Designing a minibinder against flagellar FliJ

The starting design is a 63-residue minibinder that lays two helices against a largely helical surface of its target, the flagellar FliJ protein from Bacillota.

Target sequence: MSAGQLAEGVETMARFRFRLEASLQIAEQALEMTQREYAQAVQRLELCVQACVIQQTRFSEAEEGQRDAGRHRPEDLGMWQIFVLEQKRRLGQCESDRIEQERVVENVRRLLLEAHREVEKFRRLKEKQAKAFLVAELQKEQKLLDESGQVLHWRQQNKSV

Starting binder: SDEDDARQTSKWIRKVTATIREVEEDKAEVGGEDRDMLAEYTEILSDLRALLKALKAYLASKL

Here is the predicted structure of the unmutated complex.
């Protein structure tokens, strides 16, 4: 595409002004904010998953300690039983926290998709307004050409004077 | 914090309210012949009004 063709295309669109540009910018800001919120929610979920992995390991180690005490140190079995139950309770809490954070991530994901959709609606509207503006400008140009021809016709009819 | 959330929510309520007003005004300038463009305005406004209602409900729950 030559420099002249690029300049001509820019001039055709240079007079178009999207009346809702500020509104589009607000929608884009909401999308950026929602993108950041989604990233933060995913990071929190990763931490919840890591906590579940750690606590699962602690629970498994507690179960092994209880089995060892039952075979070798029965006087310690009551203490191991209490410890295993506490690790199981903590694992249940970690799993509950992870499930809740999964719900948070899914909710923010839906907001992110909606923010994307809203920006696209404004962009489609901008494209339609640009097209309507171009059509209106071409119609004005054709009307002026038609009026110029009518003036010439009228002048030719009056030449005898 | 809850205070920061309420402040941010109030800010977005103002932005969304202003956006609705601008979209309504711009829609009024569109000729009735362009049904596709009017449908886009209607869809945008429906979503913005639902968002505004949700933001106001959320803010009320924080006060």
């Amino acid at each position: 595409m030559s420099a002249g063709q690029l300049a001509e295309g820019v001039e055709t669109m240079a007079r178009f002004r999207f009346r809702l540009e500020a509104s589009l910018q607000i929608a884009e800001q909401a999308l950026e904010m929602t993108q950041r919120e989604y990233a933060q929610a995913v990071q929190r979920l990763e931490l919840c998953v890591q906590a579940c992995v750690i606590q699962q390991t602690r629970f498994s180690e507690a179960e092994e300690g209880q089995r060892d005490a039952g075979r070798h140190r029965p006087e310690d079995l009551g203490m191991w039983q209490i410890f295993v139950l506490e690790q199981k309770r903590r694992l249940g809490q970690c799993e509950s926290d992870r499930i809740e954070q999964e719900r948070v991530v899914e909710n923010v994901r839906r907001l992110l998709l909606e923010a994307h959709r809203e920006v696209e609606k404004f962009r489609r509207l901008k494209e339609k307004q640009a097209k309507a503006f171009l059509v209106a400008e071409l119609q004005k140009e054709q009307k002026l050409l038609d009026e110029s021809g009518q003036v010439l016709h009228w002048r030719q009819q009056n030449k005898s004077v | 914090s809850d205070e920061d959330d309420a402040r941010q929510t109030s800010k977005w309520i103002r932005k969304v309210t202003a956006t609705i007003r601008e979209v309504e005004e711009d829609k009024a300038e569109v000729g009735g012949e362009d049904r596709d463009m009017l449908a886009e305005y209607t869809e945008i406004l429906s979503d913005l009004r639902a968002l505004l209602k949700a933001l106001k409900a959320y803010l009320a729950s924080k006060l």

On the binder's first helix, Trp12 rests against FliJ Gln29, Ala30 and Met33, while Asp26 forms a salt bridge with FliJ Arg19. The second helix sets Ile44 against FliJ Lys121, Phe122 and Leu125, and its acidic residues pair with FliJ Lys121, Arg124 and Lys128.

All structures and binding effects here are computed, and none has been checked by experiment. Each round makes substitutions in the parent, the best binder so far.

Round 1. Problem: Binder Tyr41 touches FliJ Leu125 and hydrogen-bonds to FliJ Gln129, Glu43 meets FliJ Lys121 and Arg124, and Ala57 has no lasting contact. What do p.Tyr41Glu, p.Glu43Lys and p.Ala57Met do together? Solution: The variant scores far below the parent and cannot be placed reliably on the target. In the parent's arrangement Lys43 would face positive charges, a plausible cost, although no substitution is tested alone.

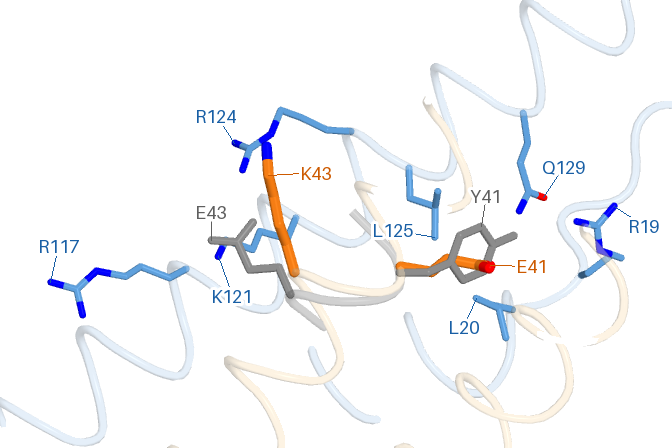
The substitutions p.Tyr41Glu and p.Glu43Lys appear near FliJ Lys121, Arg124, Leu125 and Gln129, with old side chains gray, new ones orange and target residues blue. The close-ups each come from a single predicted structure, whose polar contacts are dashed; a bond that most other predictions lack is treated as absent in the text.

Round 2. Problem: Besides pairing with FliJ Arg19, binder Asp26 touches FliJ Leu20 and hydrogen-bonds to FliJ Gln129. How does p.Asp26Gln fare? Solution: It is predicted to be strongly deleterious. No convincing docked structure emerges, probably because the longer, uncharged glutamine cannot form the salt bridge.

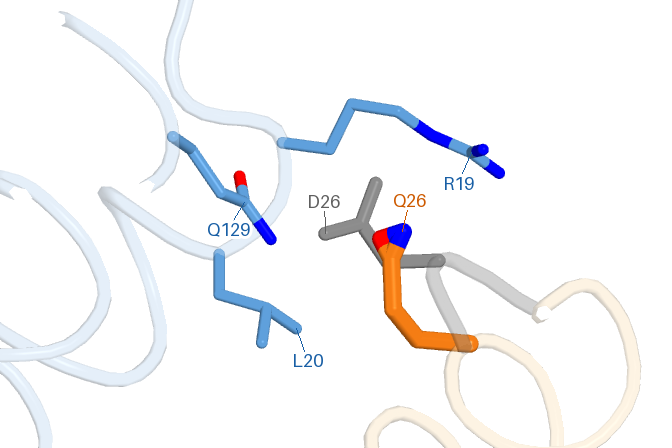
The site of p.Asp26Gln is shown with FliJ Arg19, Leu20 and Gln129.

Round 3. Problem: Binder Asp5 and Tyr58 make no consistent contact, while Tyr41 meets FliJ Leu125 and Gln129. What follows from p.Asp5Asn, p.Tyr41Glu and p.Tyr58Phe? Solution: The variant is a better predicted binder and becomes the parent. Glu41 stays against FliJ Leu125 without the tyrosine's hydrogen bond, and binder Glu43 switches its salt bridge from FliJ Arg124 to Lys121. Another acid may suit this basic surface, but the credit cannot be divided. Evidently Glu41 need not cause the large drop of round 1.

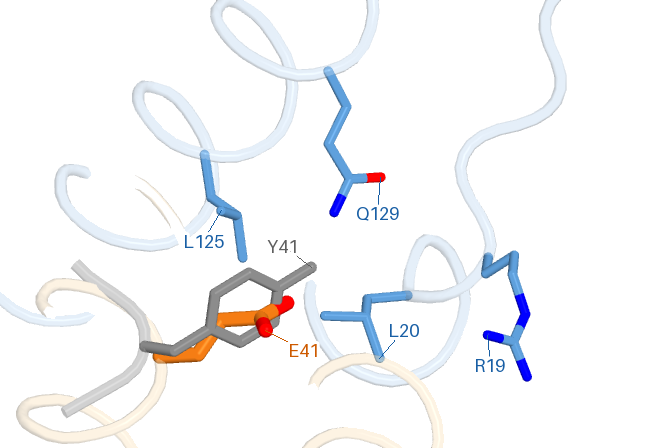
FliJ Arg19, Leu20, Leu125 and Gln129 surround p.Tyr41Glu.

Round 4. Problem: Binder Ile44 now lies against FliJ Lys121 and Phe122. What is the effect of p.Ile44Thr? Solution: It is predicted to impair binding severely, leaving the binder's placement uncertain. Threonine is smaller and more polar, so this parent may depend on isoleucine's nonpolar packing.

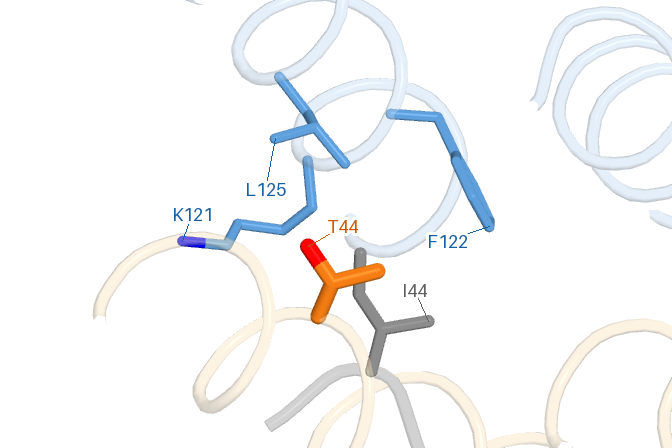
The site of p.Ile44Thr is drawn with FliJ Lys121, Phe122 and Leu125.

Round 5. Problem: Binder Thr19 touches FliJ Ser23, whereas Thr9 and Leu51 have no regular target partner. How do p.Thr9Ile, p.Thr19Gln and p.Leu51Ala fare? Solution: The combination scores above the parent and is carried forward. Gln19 hydrogen-bonds to the backbone of FliJ Ser23 and reaches FliJ Ile26, and binder Glu22 also bonds to that backbone. Glutamine's longer reach may help, though the other substitutions could contribute.

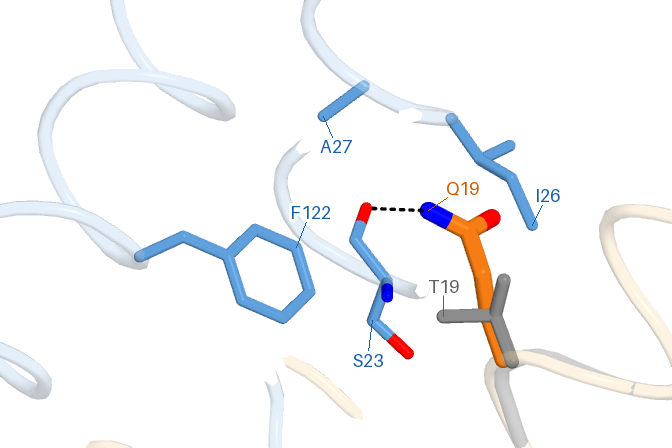
FliJ Ser23, Ile26, Ala27 and Phe122 are shown around p.Thr19Gln.

Round 6. Problem: Binder Trp12 covers FliJ Gln29, Ala30 and Met33, Asp26 pairs with FliJ Arg19, and Ile44 meets FliJ Lys121 and Phe122. What happens with p.Trp12Tyr, p.Asp26His and p.Ile44Tyr? Solution: The variant is a far poorer predicted binder, with no dependable placement. A smaller ring at 12, a missing negative charge at 26 and crowding at 44 are all possible causes.

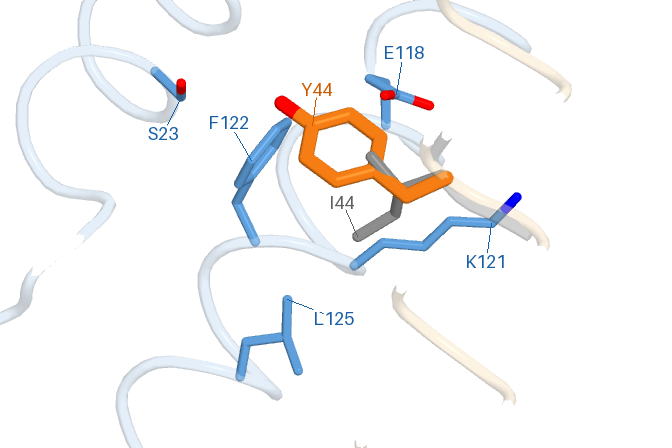
The variant is overlaid on the parent's pose, showing p.Ile44Tyr near FliJ Lys121, Phe122 and Leu125.

Round 7. Problem: Binder Trp12 and Asp26 have those same partners, and Glu40 forms a salt bridge with FliJ Lys128. What do p.Trp12Phe, p.Asp26Asn and p.Glu40Asp do? Solution: Together they score far below the parent and yield no trustworthy complex. Asparagine keeps aspartate's size but lacks its charge, which suggests the same weakness as in round 2. The smaller side chains at 12 and 40 may add to it.

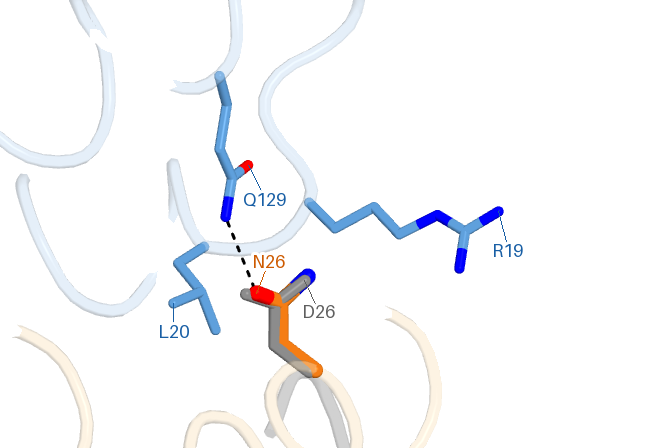
The site of p.Asp26Asn appears beside FliJ Arg19, Leu20 and Gln129.

Round 8. Problem: Binder Glu40 and Glu43 pair with FliJ Lys128 and Lys121 respectively, and binder Leu48 grazes FliJ Glu118. What results from p.Glu40Leu, p.Glu43Ala and p.Leu48Met? Solution: The set is predicted to be strongly deleterious. Leu40 lies along FliJ Lys121, Arg124, Leu125 and Lys128, and Met48 reaches FliJ Phe122. However, the salt bridges at 40 and 43 disappear, and binder Trp12 loses its packing. The new nonpolar contacts apparently cannot repay those losses.

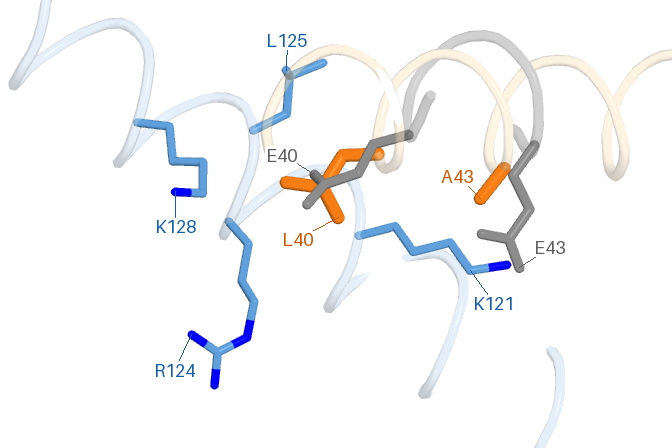
FliJ Lys121, Arg124, Leu125 and Lys128 are drawn with p.Glu40Leu and p.Glu43Ala.

Round 9. Problem: Binder Gln19 contacts FliJ Ser23 and Ile26, Ile44 meets FliJ Lys121 and Phe122, and Leu48 brushes FliJ Glu118. How do p.Gln19His, p.Ile44Val and p.Leu48Phe fare? Solution: They are predicted to impair binding greatly. His19 and Phe48 both settle against FliJ Phe122, and the binder shifts, carrying Trp12 from its usual patch to FliJ Leu111, Ala115 and Glu118. The added rings may fit only at the price of that displacement.

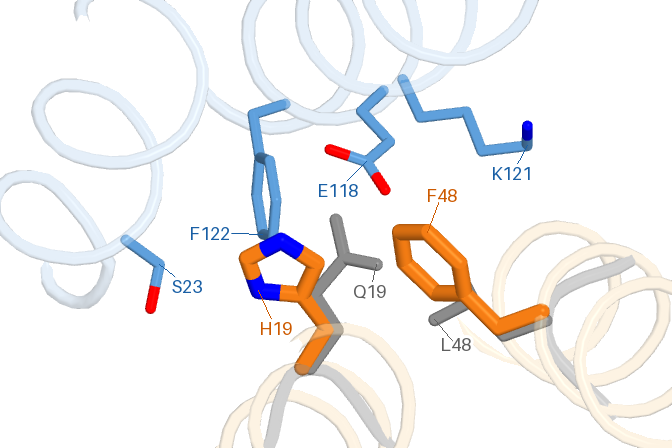
With the parent overlaid on the new pose, p.Gln19His and p.Leu48Phe appear near FliJ Ser23, Glu118, Lys121 and Phe122.

Round 10. Problem: Binder Asp26 engages FliJ Arg19, Leu20 and Gln129. What does p.Asp26Glu do? Solution: The variant is a poorer predicted binder. Glu26 keeps the salt bridge to FliJ Arg19 but loses the other contacts, and the binder docks differently. The drop is milder than with glutamine in the earlier parent, suggesting that charge and length both matter.

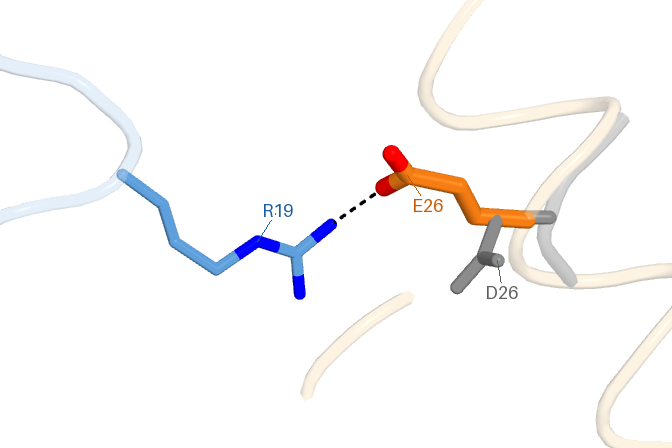
The site of p.Asp26Glu is shown with FliJ Arg19, the parent overlaid on the new pose.

Round 11. Problem: Binder Gln19 touches FliJ Ser23 and Ile26, Glu41 rests on FliJ Leu125, and Glu43 pairs with FliJ Lys121. What follows from p.Gln19Leu, p.Glu41Tyr and p.Glu43Lys? Solution: The set is predicted to be roughly neutral, and the parent stays. In a different pose, Leu19 meets FliJ Lys128 and Lys131, Tyr41 hydrogen-bonds to the backbone of FliJ Leu125, and Lys43 approaches the likewise positive FliJ Arg19. New contacts may simply offset lost ones.

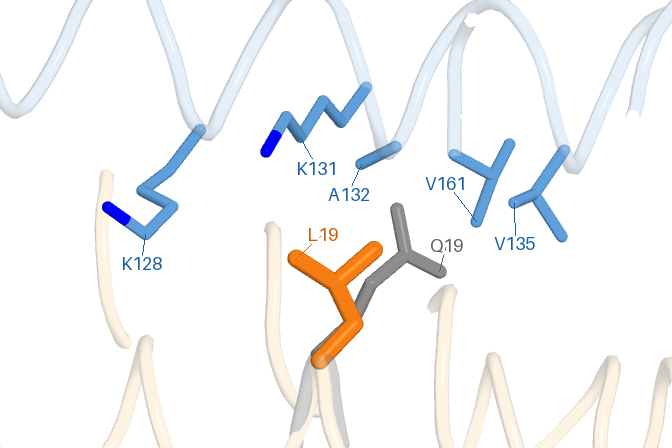
FliJ Lys128, Lys131 and Val135 are drawn near p.Gln19Leu, with the parent overlaid on the new pose.

Round 12. Problem: Binder Glu41 touches FliJ Leu125, Ile44 meets FliJ Lys121 and Phe122, and Asp47 pairs with FliJ Lys121 close to the negative FliJ Glu118. What do p.Glu41Asn, p.Ile44Leu and p.Asp47Glu do? Solution: The variant scores about level with the parent and is not kept. It docks differently, with Asn41 hydrogen-bonding to FliJ Arg19, Leu44 against FliJ Arg19 and Leu20, and Glu47 hardly engaged. The tie therefore says little about how these residues suit the parent's pose.

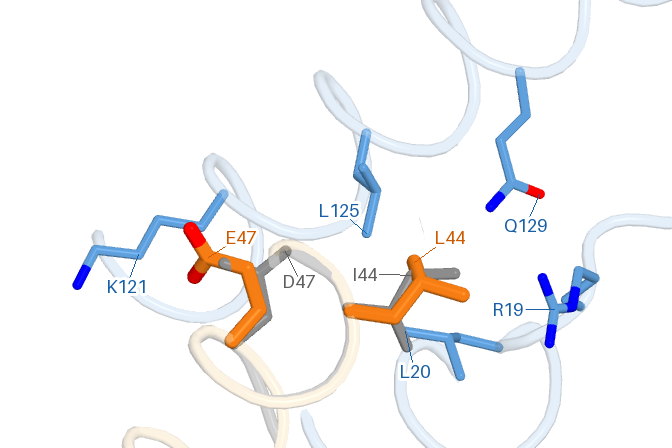
With the parent overlaid on the new pose, p.Ile44Leu and p.Asp47Glu appear with FliJ Arg19, Leu20, Lys121 and Leu125.

Round 13. Problem: Binder Gln19 hydrogen-bonds to FliJ Ser23, while Asp26 and Glu40 pair with FliJ Arg19 and Lys128. How do p.Gln19Met, p.Asp26Leu and p.Glu40Phe fare? Solution: They score far below the parent, and no reliable binding mode appears. Nonpolar side chains cannot reproduce those polar interactions, and losing Asp26 may alone account for much of the drop.

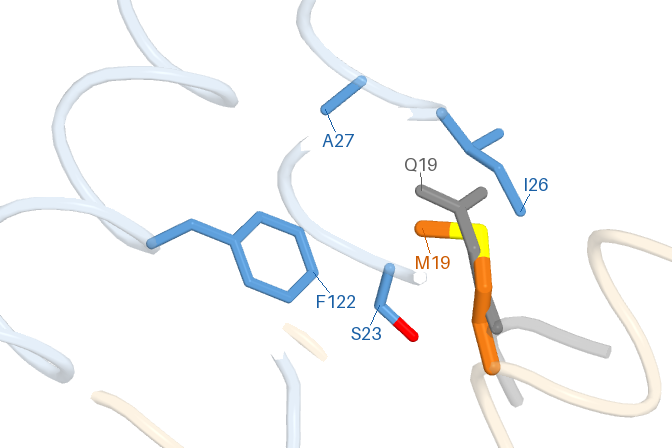
The site of p.Gln19Met is shown among FliJ Ser23, Ile26, Ala27 and Phe122.

Round 14. Problem: Binder Ile44 still lies against FliJ Lys121 and Phe122. What does p.Ile44Thr do in the current parent? Solution: This time it is predicted to be about neutral, and it is not adopted. The binder takes another pose, with Thr44 against FliJ Leu20. The round 5 substitutions may make this alternative available, so the cost of a substitution can depend on its background.

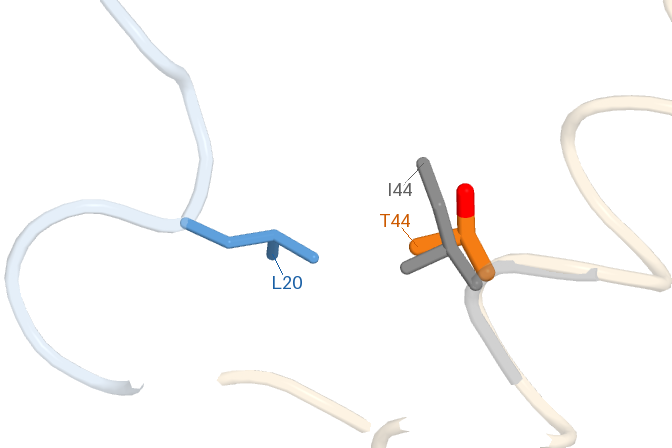
FliJ Leu20 is drawn beside p.Ile44Thr, with the parent overlaid on the new pose.

Round 15. Problem: Binder Thr42, on the second helix, has no persistent contact with FliJ. What is the effect of p.Thr42Ile? Solution: It is predicted to improve binding greatly, giving a new parent. Ile42 also stays clear of the target, so its own contacts do not explain the gain. The binder shifts, bringing Asn5 and Gln8 onto FliJ Met33, while its Lys15 and Gln19 lose their hydrogen bonds. Isoleucine may act indirectly, through the stability or packing of the helices.

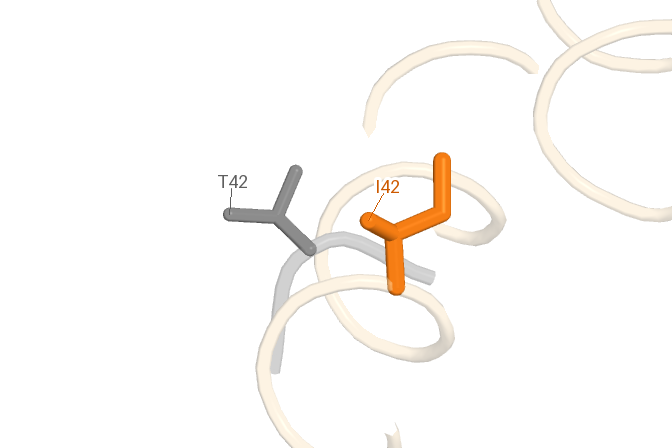
The site of p.Thr42Ile is shown with the parent overlaid on the new pose and no target residue near enough to draw.

Round 16. Problem: Binder Gln19 now touches FliJ Leu20, Leu38 skims FliJ Arg19, and Ala57 has no regular target partner. What results from p.Gln19Asp, p.Leu38Ala and p.Ala57Met? Solution: The variant scores about the same as the parent, which is retained. Asp19 hydrogen-bonds to FliJ Ser23 and binder Met37 gains FliJ Lys128 and Gln129, but binder Gln8 leaves FliJ Met33 and Trp12 loses a hydrogen bond. These changes plausibly cancel.

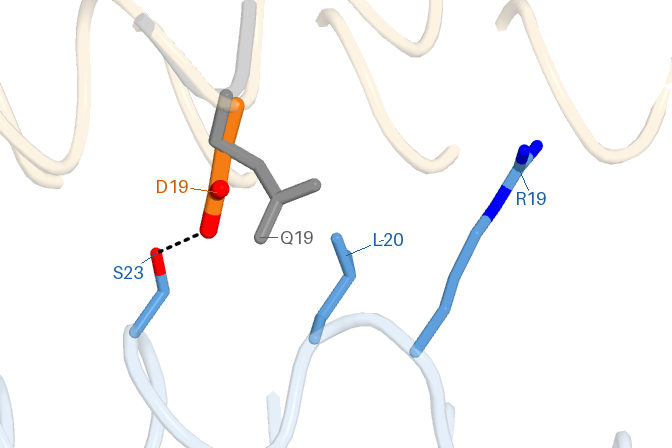
FliJ Arg19, Leu20 and Ser23 are shown around p.Gln19Asp.

Round 17. Problem: Binder Lys15 rests on FliJ Ile26, Val23 grazes FliJ Arg19 and Leu20, and Asp47 pairs with FliJ Lys121. What happens with p.Lys15Arg, p.Val23Pro and p.Asp47Pro? Solution: The variant is a poorer predicted binder. Arg15 keeps the contact with FliJ Ile26, but Pro23 makes no lasting contact and Pro47 forfeits the salt bridge. Proline lacks the backbone hydrogen that helices rely on, so it probably also disturbs both helices.

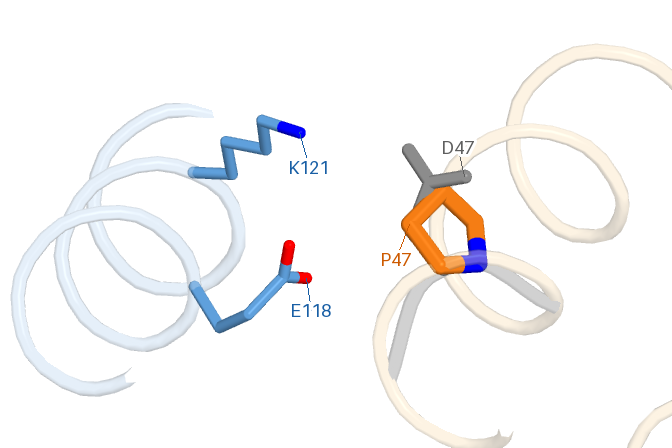
The site of p.Asp47Pro appears with FliJ Glu118 and Lys121.

The best design overall comes from round 15. It carries p.Asp5Asn, p.Thr9Ile, p.Thr19Gln, p.Tyr41Glu, p.Thr42Ile, p.Leu51Ala and p.Tyr58Phe, scores far above the start, and has a confidently modeled interface.

Final binder: SDEDNARQISKWIRKVTAQIREVEEDKAEVGGEDRDMLAEEIEILSDLRAALKALKAFLASKL

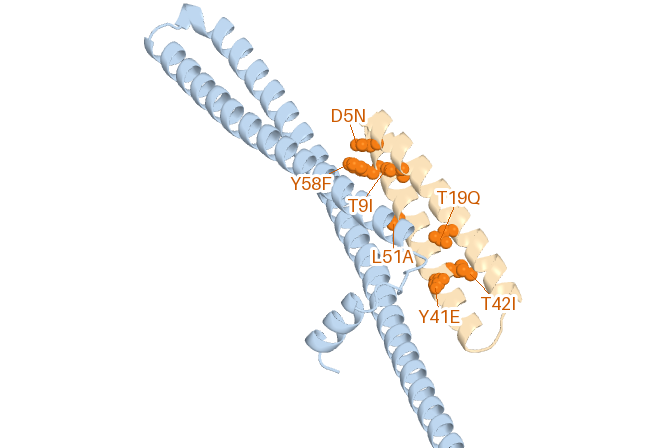
The final complex shows FliJ in pale blue and the binder in pale orange, with side chains that differ from the start as orange spheres.

Against FliJ, the predictions favor nonpolar packing bordered by acidic side chains. The clearest preference is for a short acid at binder position 26, facing FliJ Arg19: every variant that replaces Asp26 scores lower. In the final model, binder Glu41 also pairs with FliJ Arg19, Glu40 with FliJ Lys128, and Asp47 with FliJ Lys121, although none of these is tested alone.

For packing, the models favor the large ring of Trp12 over FliJ Ile26, Gln29, Ala30 and Met33, though this residue changes only alongside others. They also favor the nonpolar Ile44 against FliJ Lys121, Phe122 and Leu125, since variants that replace it at best tie in another pose. Binder Leu45 and Leu48 join it at FliJ Phe122, and Phe58 extends the interface to FliJ Val104, Val108 and Leu111. Isoleucine is preferred to threonine at binder position 42 despite making no direct contact, while position 19 appears more permissive.

The predictions argue against neutralizing or lengthening Asp26, trading the acidic border for nonpolar residues, making combinations that pull Trp12 off its patch, and placing proline within the helices.